# Designing a minibinder for a polyamine ABC transporter ATP-binding protein

The target is the polyamine ABC transporter ATP-binding protein from the Pseudomonas syringae group.

Target sequence: MFAAGFIGNYNLLEAEDATRLMQRPITSRIAIRPESIQLSLTGELEGEVRSHSLLGNVIRYRIQARGVELVVDVLNRSADDLHPDGRRVTLNIEPSALCALN

Starting binder: DDIVLDGNTLTYHDVFTEDGNTYVVDLTGTKDDDRKSLDMVFTMNGEEFEAFISGPADSEAARLLAEEMAAELEKRSPRLADIFRRAFELLRNN

Backbone model:
């Protein structure tokens, strides 16, 4: 089941949204942790930053990708590395980051 | 002692004893209808936990995820799990 050892933070997707996001068949509801989604320089999963919040040493982004809004948490290393609203970014989601619900 | 819901913001504070341990519990919940998110921050004896869901709060998926969180809380305290379940339902149905 999802990381059922503790309370945590999750992006919650119905199967059809997850299928569209990952571009492969997914037959169950999916939870994905915001910190498990990586911003990458390469890849096919493109999104657009809609907004961000500074949460201490974490930047929480809201990113629209393939018709799905995702929350992505990134370590806040430098103000110069902040992706402004409207920036197009590339995401990476390893299949192991998807937690099937039921 | 009771859950207070004011618009899309929920608060709760309690102090109780279970099995000889005293718990000071604070819960703050926020729902954002425009961004379709629900955030609940749970402080227990100075330690902070967050339960955050991005997605439709009224969906079956959100209900299933919240129940998994509550089941985990129940291992520590049925009272905490009850508080979490009640708070989640109040906030998402508002």
């Amino acid at each position: 089941m999802f990381a059922a050892g503790f309370i945590g933070n999750y992006n919650l997707l119905e199967a059809e949204d997850a299928t569209r996001l990952m571009q492969r068949p997914i037959t169950s509801r999916i939870a994905i942790r915001p910190e498990s989604i990586q911003l990458s320089l390469t890849g096919e999963l493109e999104g657009e930053v809609r907004s961000h919040s500074l949460l201490g040493n974490v930047i929480r982004y809201r990113i629209q990708a393939r018709g799905v809004e995702l929350v992505v948490d990134v370590l806040n290393r430098s103000a110069d590395d902040l992706h402004p609203d409207g920036r197009r970014v590339t995401l990476n989601i390893e299949p192991s980051a998807l937690c099937a619900l039921n | 002692d009771d859950i207070v819901l004011d618009g899309n913001t929920l608060t709760y504070h309690d102090v109780f004893t279970e099995d000889g341990n005293t718990y000071v519990v604070d819960l703050t919940g926020t729902k954002d209808d425009d961004r379709k998110s629900l955030d609940m921050v749970f402080t227990m004896n100075g330690e902070e936990f967050e339960a955050f869901i991005s997605g439709p709060a009224d969906s079956e998926a959100a209900r299933l995820l919240a129940e998994e969180m509550a089941a985990e809380l129940e291992k520590r305290s049925p009272r905490l799990a009850d508080i979490f379940r009640r708070a989640f339902e109040l906030l998402r149905n508002n």

All structures and outcomes here are computed rather than measured, and real binding may differ.

## The periphery and the loop after strand 5

Round 1 substitutes V15->E, E48->V and R76->I in the binder, and is predicted to leave binding about the same. None of the three positions holds a steady contact before or after, which probably explains the indifference. Small changes elsewhere go both ways: binder F49 gains packing on target I7, while binder F52 loses a backbone hydrogen bond to target G8. The starting design remains the template, the best design so far, on which each round is built and against which it is judged.

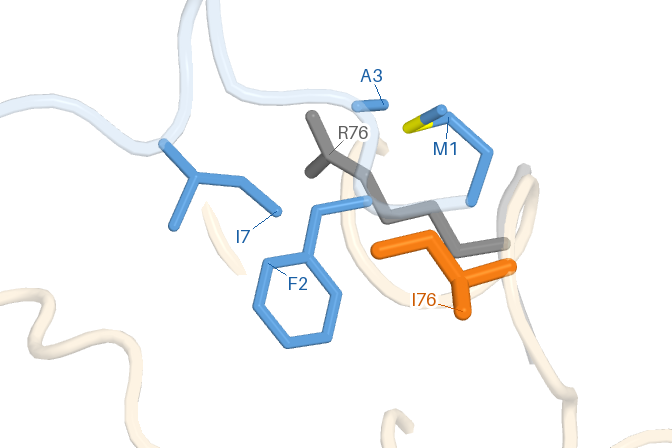
R76->I near target M1, F2, A3 and I7, with the old binder laid onto the new pose; the old side chain is gray, the new one orange and the target's residues blue. Only one of the repeated predictions is pictured each time, with dashes for its possible hydrogen bonds; the text goes by what most predictions agree on, which may be fewer bonds.

Round 2 combines G55->S, S59->K and E68->S, and is predicted to impair binding. Binder loop residues G55 and S59 only graze target L12, whereas E68, in helix 1, rests against target M1 and F2. The variant has no reliable pose, so there are no new contacts to read. Serine may be too short to replace E68, or the loop may need glycine's flexibility.

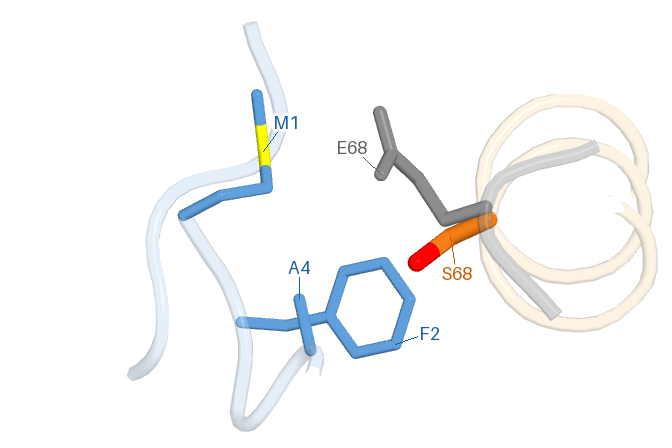
E68->S near target M1, F2 and A4, with the variant laid onto the template's pose.

## Strand 5 and helix 1

In round 3, E50->L with E72->L is predicted to impair binding. Binder E50, in strand 5, hydrogen bonds to target N9 and forms a salt bridge with target R60, while the helix residue E72 lies against target G5 and F6. Leucine can make neither polar interaction, a possible reason why the variant finds no dependable placement, though E72->L may contribute too.

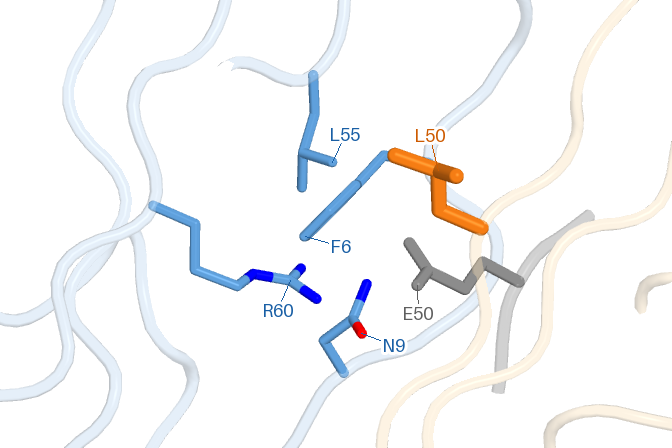
E50->L among target F6, N9, L55 and R60.

Round 4 brings R35->L, S59->E and A62->E, which together are predicted to impair binding. Binder loop residue R35 leans on target R62 despite their shared positive charge, and binder S59 and A62 just brush target L12. Removing the repulsion looks attractive, but it also removes arginine's packing and comes with two new charges beside a hydrophobic residue. The pose becomes uncertain, and the cause stays open.

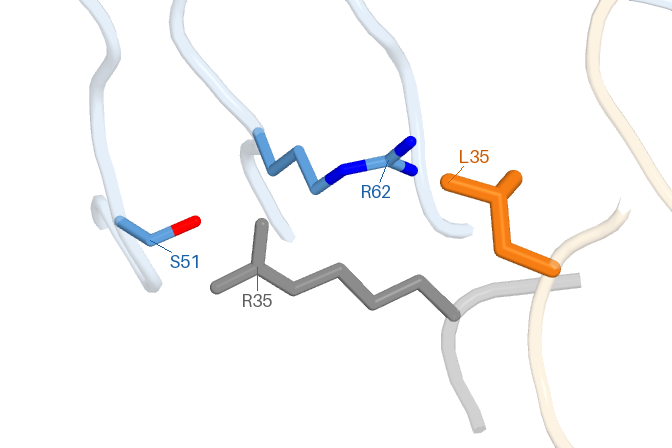
R35->L beside target S51 and R62, with the variant laid onto the template's pose.

Round 5 alters helix 1 with A61->P, L65->E and M69->L, and the set is predicted to impair binding. In the template, binder A61 sits against target L12 and R29, L65 against target F2 and Y10, and M69 against that same tyrosine. No convincing complex emerges. Proline can disrupt a helix and glutamate is costly to bury against aromatic rings, so either could be responsible.

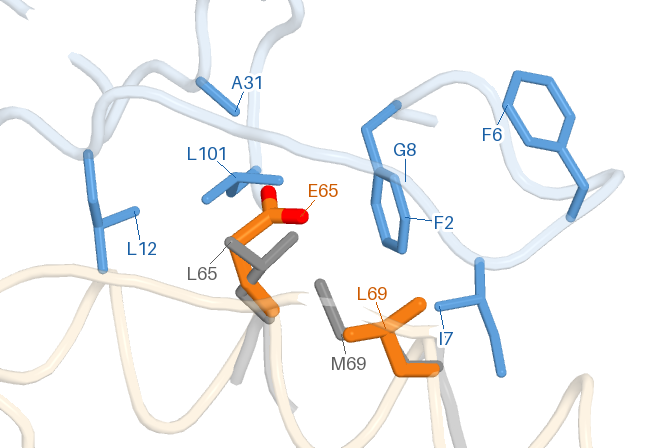
M69->L and L65->E near target F2, F6, I7, L12 and L101, with the variant laid onto the template's pose.

Round 6, with E50->G, A62->M and E72->L, is predicted to impair binding, again without a clear pose. Glycine gives up the side-chain contacts with target N9 and R60 and generally destabilizes a strand, while methionine adds bulk near target L12. E72->L recurs from round 3, but both times it accompanies a change at binder position 50, so its own effect is unknown.

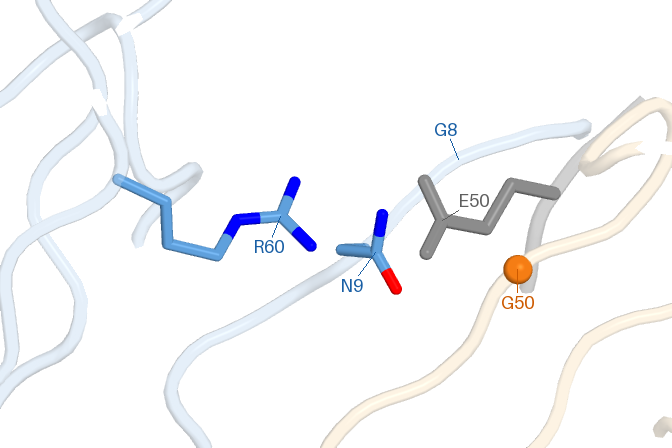
E50->G beside target G8, N9 and R60.

Round 7 makes F49->Y and A51->L in strand 5, and is predicted to improve binding. Binder F49 has no lasting contact, but Y49 lies against target G5. Binder A51 only skims target I7 to N9, whereas L51 reaches target Y10, a good partner for a hydrophobic side chain.

Between them, binder E50 gains a backbone hydrogen bond to target G8 and loses its salt bridge, and the binder's helix gives up some packing on target I7 and Y10. Closer pairing of the strands appears to outweigh these losses. Both substitutions enter the template.

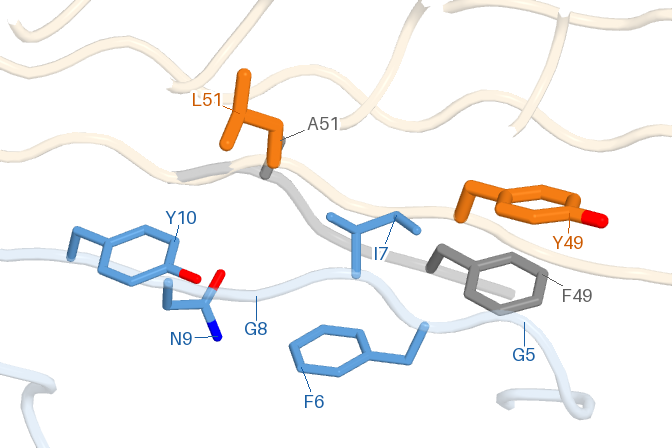
F49->Y and A51->L along target G5 to Y10.

In round 8, F52->S, L64->S and L65->D are predicted to impair binding severely. Binder F52 pairs its backbone with target G8 and Y10 and lays its ring on target N9, R60 and V71. In the helix, L65 now covers target Y10 and L12, and L64 is only faintly in touch with target N102. Replacing three hydrophobic side chains with small polar ones probably strips away too much packing, and no credible pose remains.

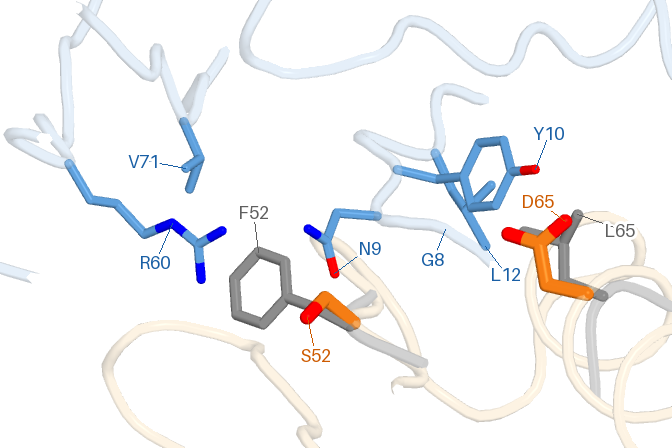
F52->S and L65->D near target N9, Y10, L12, R60 and V71, with the variant laid onto the template's pose.

## The ends and middle of strand 5

Round 9 tries G46->V, Y49->W and L64->S, and is predicted to impair binding greatly, leaving the complex unresolved. Of the three binder residues, only Y49 makes a firm contact, with target G5. Tryptophan may be too large there, or valine may strain the loop entering strand 5. The contacts alone do not settle it.

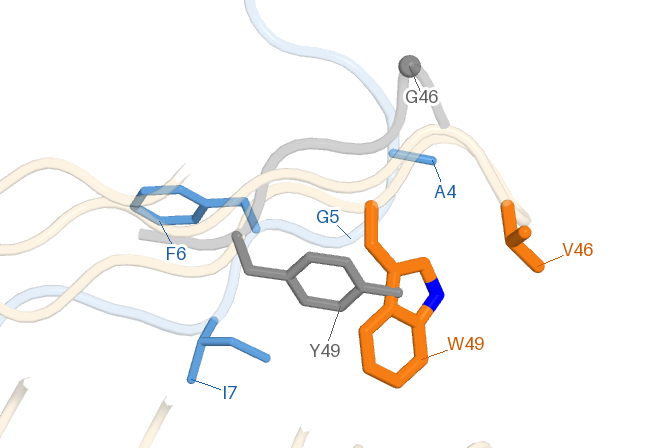
Y49->W and G46->V near target A4 to I7, with the variant laid onto the template's pose.

The substitutions of round 10, Y49->E, E50->A and P56->A, are predicted to impair binding. They remove the binder's ring from target G5 and trim a loop residue that grazes target L12. Alanine could in principle keep the backbone bond from position 50 to target G8, but it favors strands only weakly. With the placement uncertain, lost aromatic packing is one plausible explanation.

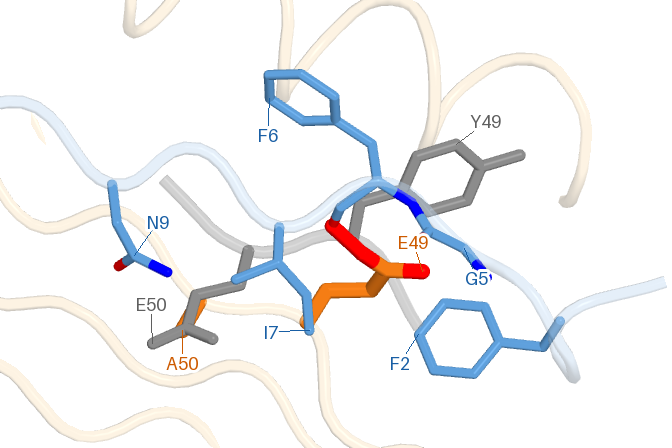
Y49->E and E50->A near target F2, G5, F6, I7 and N9.

Round 11 joins F52->D, P56->Y and A61->L, and is predicted to impair binding sharply. Aspartate might seem a partner for target R60, but it cannot cover target N9 and V71 as the ring does, and it suits strands poorly. The other two substitutions add bulk around target L12. As in round 8, a small polar residue at binder position 52 coincides with the loss of a trustworthy pose.

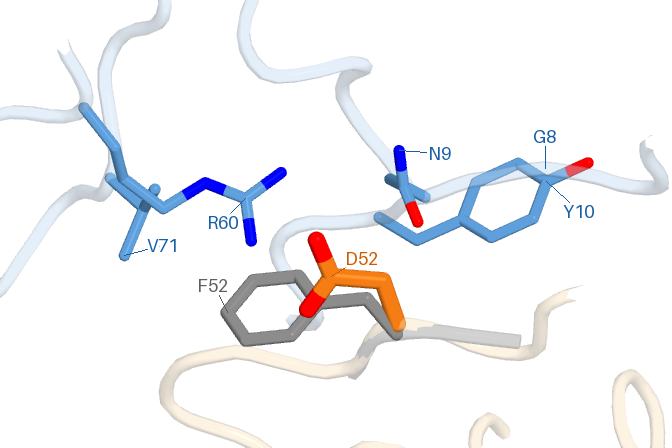
F52->D near target G8, N9, Y10, R60 and V71, with the variant laid onto the template's pose.

Round 12 introduces E50->K, S54->Y and A61->S, and is predicted to improve binding greatly. Binder Y54 keeps serine's backbone bonds to target Y10 and L12 and its contact with V71, and also packs against target R62 and E69, hydrogen bonding to the latter. Tyrosine suits this partly charged surface, offering a broad ring with a polar tip. Binder S61 adds target L101 to alanine's contacts.

Binder K50 pairs its backbone with target F6 as well as G8, and the pairing spreads from binder G46 and E48 to target A3 and G5. An acid at position 50 is evidently not required. The longer pairing and the new ring probably share the credit, and all three substitutions join the template.

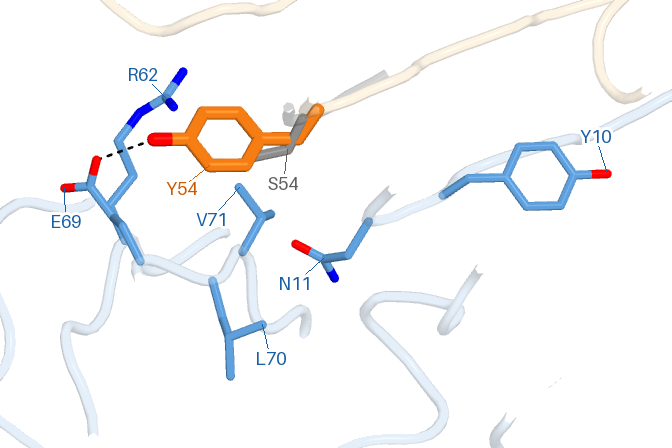
S54->Y among target Y10, N11, R62, E69, L70 and V71.

Round 13 makes E47->Q, K50->Q and I53->V, a set predicted to impair binding heavily. Binder E47 hardly meets the target, K50 bonds through its backbone to target F6 and G8, and I53 rests on target L12. Valine may cover that leucine less well, but the contacts do not explain why such mild changes leave no reliable pose.

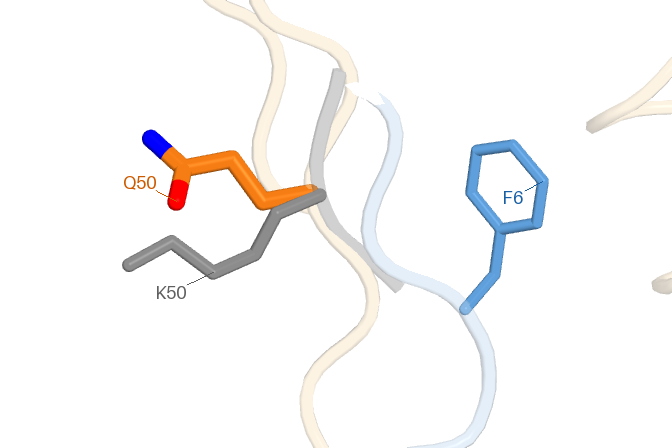
K50->Q beside target F6, with the variant laid onto the template's pose.

## Around target Y10 and L12

In round 14, Y49->W, G55->M and L65->I are predicted to impair binding markedly, and the binder has no assured placement. Binder Y49 now lies on target G5 and F6, G55 skims target L12, and L65 nestles against target Y10, A31 and L101. Isoleucine branches closer to the backbone and may fit that patch poorly. Y49->W and the loss of G55 have each appeared in a poorer variant before, so they are suspects too.

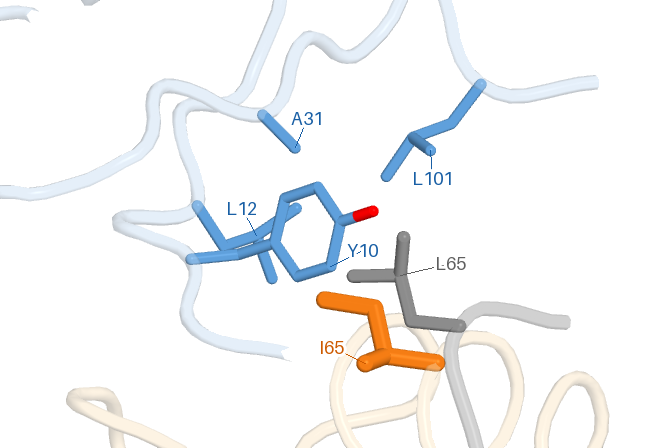
L65->I among target Y10, L12, A31 and L101.

Round 15, with R35->F, F52->M and S61->W, is predicted to impair binding strongly. Binder F35 loses arginine's hydrogen bond to target S51 and its packing on target R62. Binder M52 retains the backbone bonds and the contact with target N9, but no longer covers target R60 or V71. Binder W61 trades target R29 for A31, and Y54 exchanges its contacts with target R62 and its hydrogen bond to E69 for a bond to target R60. Since the pairing at position 52 survives, backbone bonds alone seem insufficient without the surrounding side-chain fit.

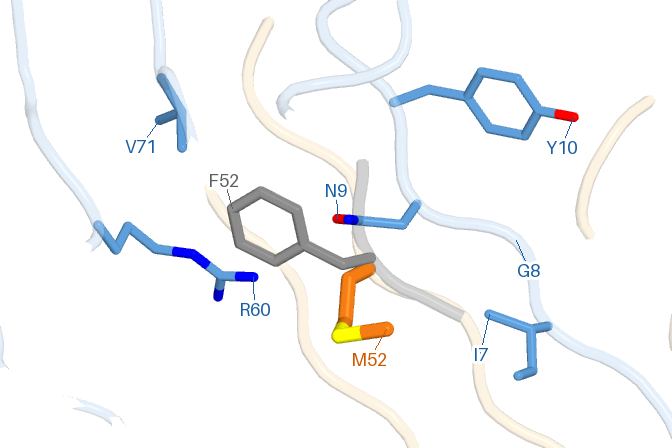
F52->M near target I7 to Y10, R60 and V71.

Round 16 applies E47->K, P56->N and L64->Q, and is predicted to improve binding. Binder K47 settles against target G5, where glutamate barely reached the target. Binder P56 only packs against target L12, whereas N56 also hydrogen bonds to its backbone and touches target E14. Asparagine can donate a hydrogen bond and proline cannot, which may help secure this end of the strand. Binder Q64 just brushes target L101 and N102. All three are carried into the template.

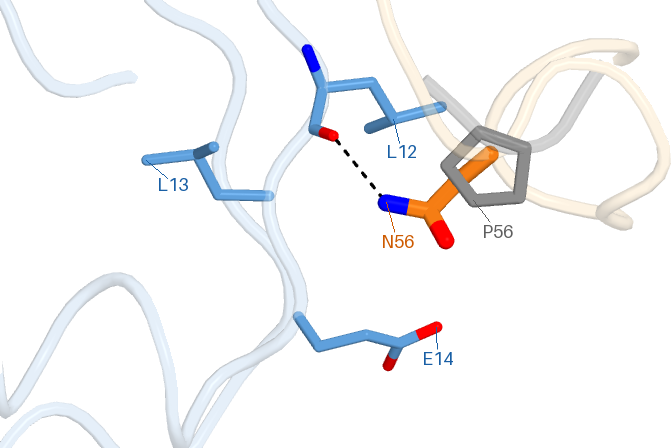
P56->N beside target L12, L13 and E14.

Round 17 combines E48->Y, Y54->I and N56->W, and is predicted to impair binding drastically. In the template, binder E48 pairs with target A3, G5 and F6, while Y54 and N56 hold the other end around target L12. The binder now shifts: Y48 merely grazes target G8 and N9, I54 grazes target F2 to A4, and W56 has no stable contact. Altering both ends at once probably undoes the strand pairing.

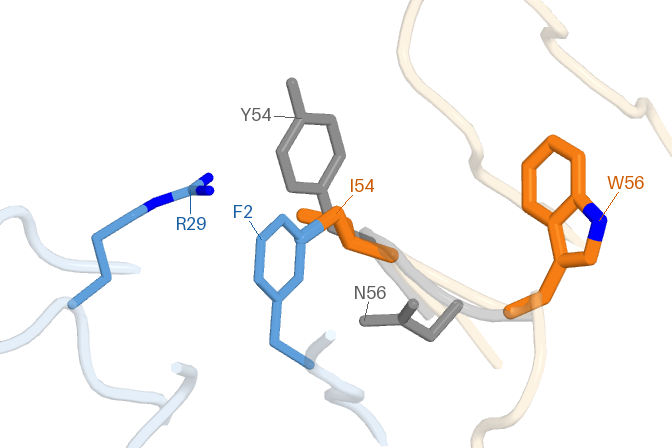
Y54->I and N56->W with target F2 and R29, the old binder laid onto the new pose.

## What the target wants from a binder

The best design is the template from round 16, which carries E47->K, F49->Y, E50->K, A51->L, S54->Y, P56->N, A61->S and L64->Q. It is predicted to bind far better than the starting design, with a confidently modelled interface.

Final binder: DDIVLDGNTLTYHDVFTEDGNTYVVDLTGTKDDDRKSLDMVFTMNGKEYKLFIYGNADSESARQLAEEMAAELEKRSPRLADIFRRAFELLRNN

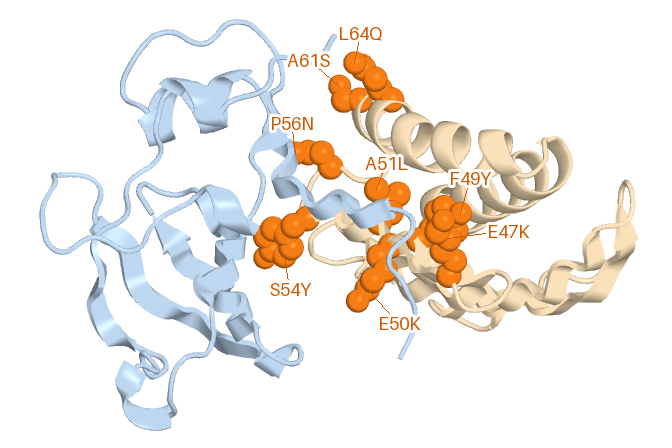
The whole final complex, with the target pale blue, the binder pale orange and the side chains that differ from the start as orange spheres.

The predictions favor a long binder strand paired with target A3 to L12, through the backbones of binder G46, E48, K50, F52 and Y54. On one face, they favor phenylalanine at 52 over target N9, R60 and V71, and tyrosine at 54 against target R62 and E69. On the other, they favor tyrosine at 49 on target G5 and F6, and hydrophobic L51 and I53 on target Y10 and L12. Lysines at 47 and 50 and a hydrogen-bonding asparagine at 56 complete this edge. In the helix, a small residue at 61 and leucine at 65 cover target L12 and L101, while binder E68, M69 and E72 lie on target F6.

The predictions argue against removing the ring at 52 or 54, putting an acid at 65, placing tryptophan at 49 or 56, adding bulk at 61, and replacing G55. Every substitution came with others, so these preferences are inferences from combinations.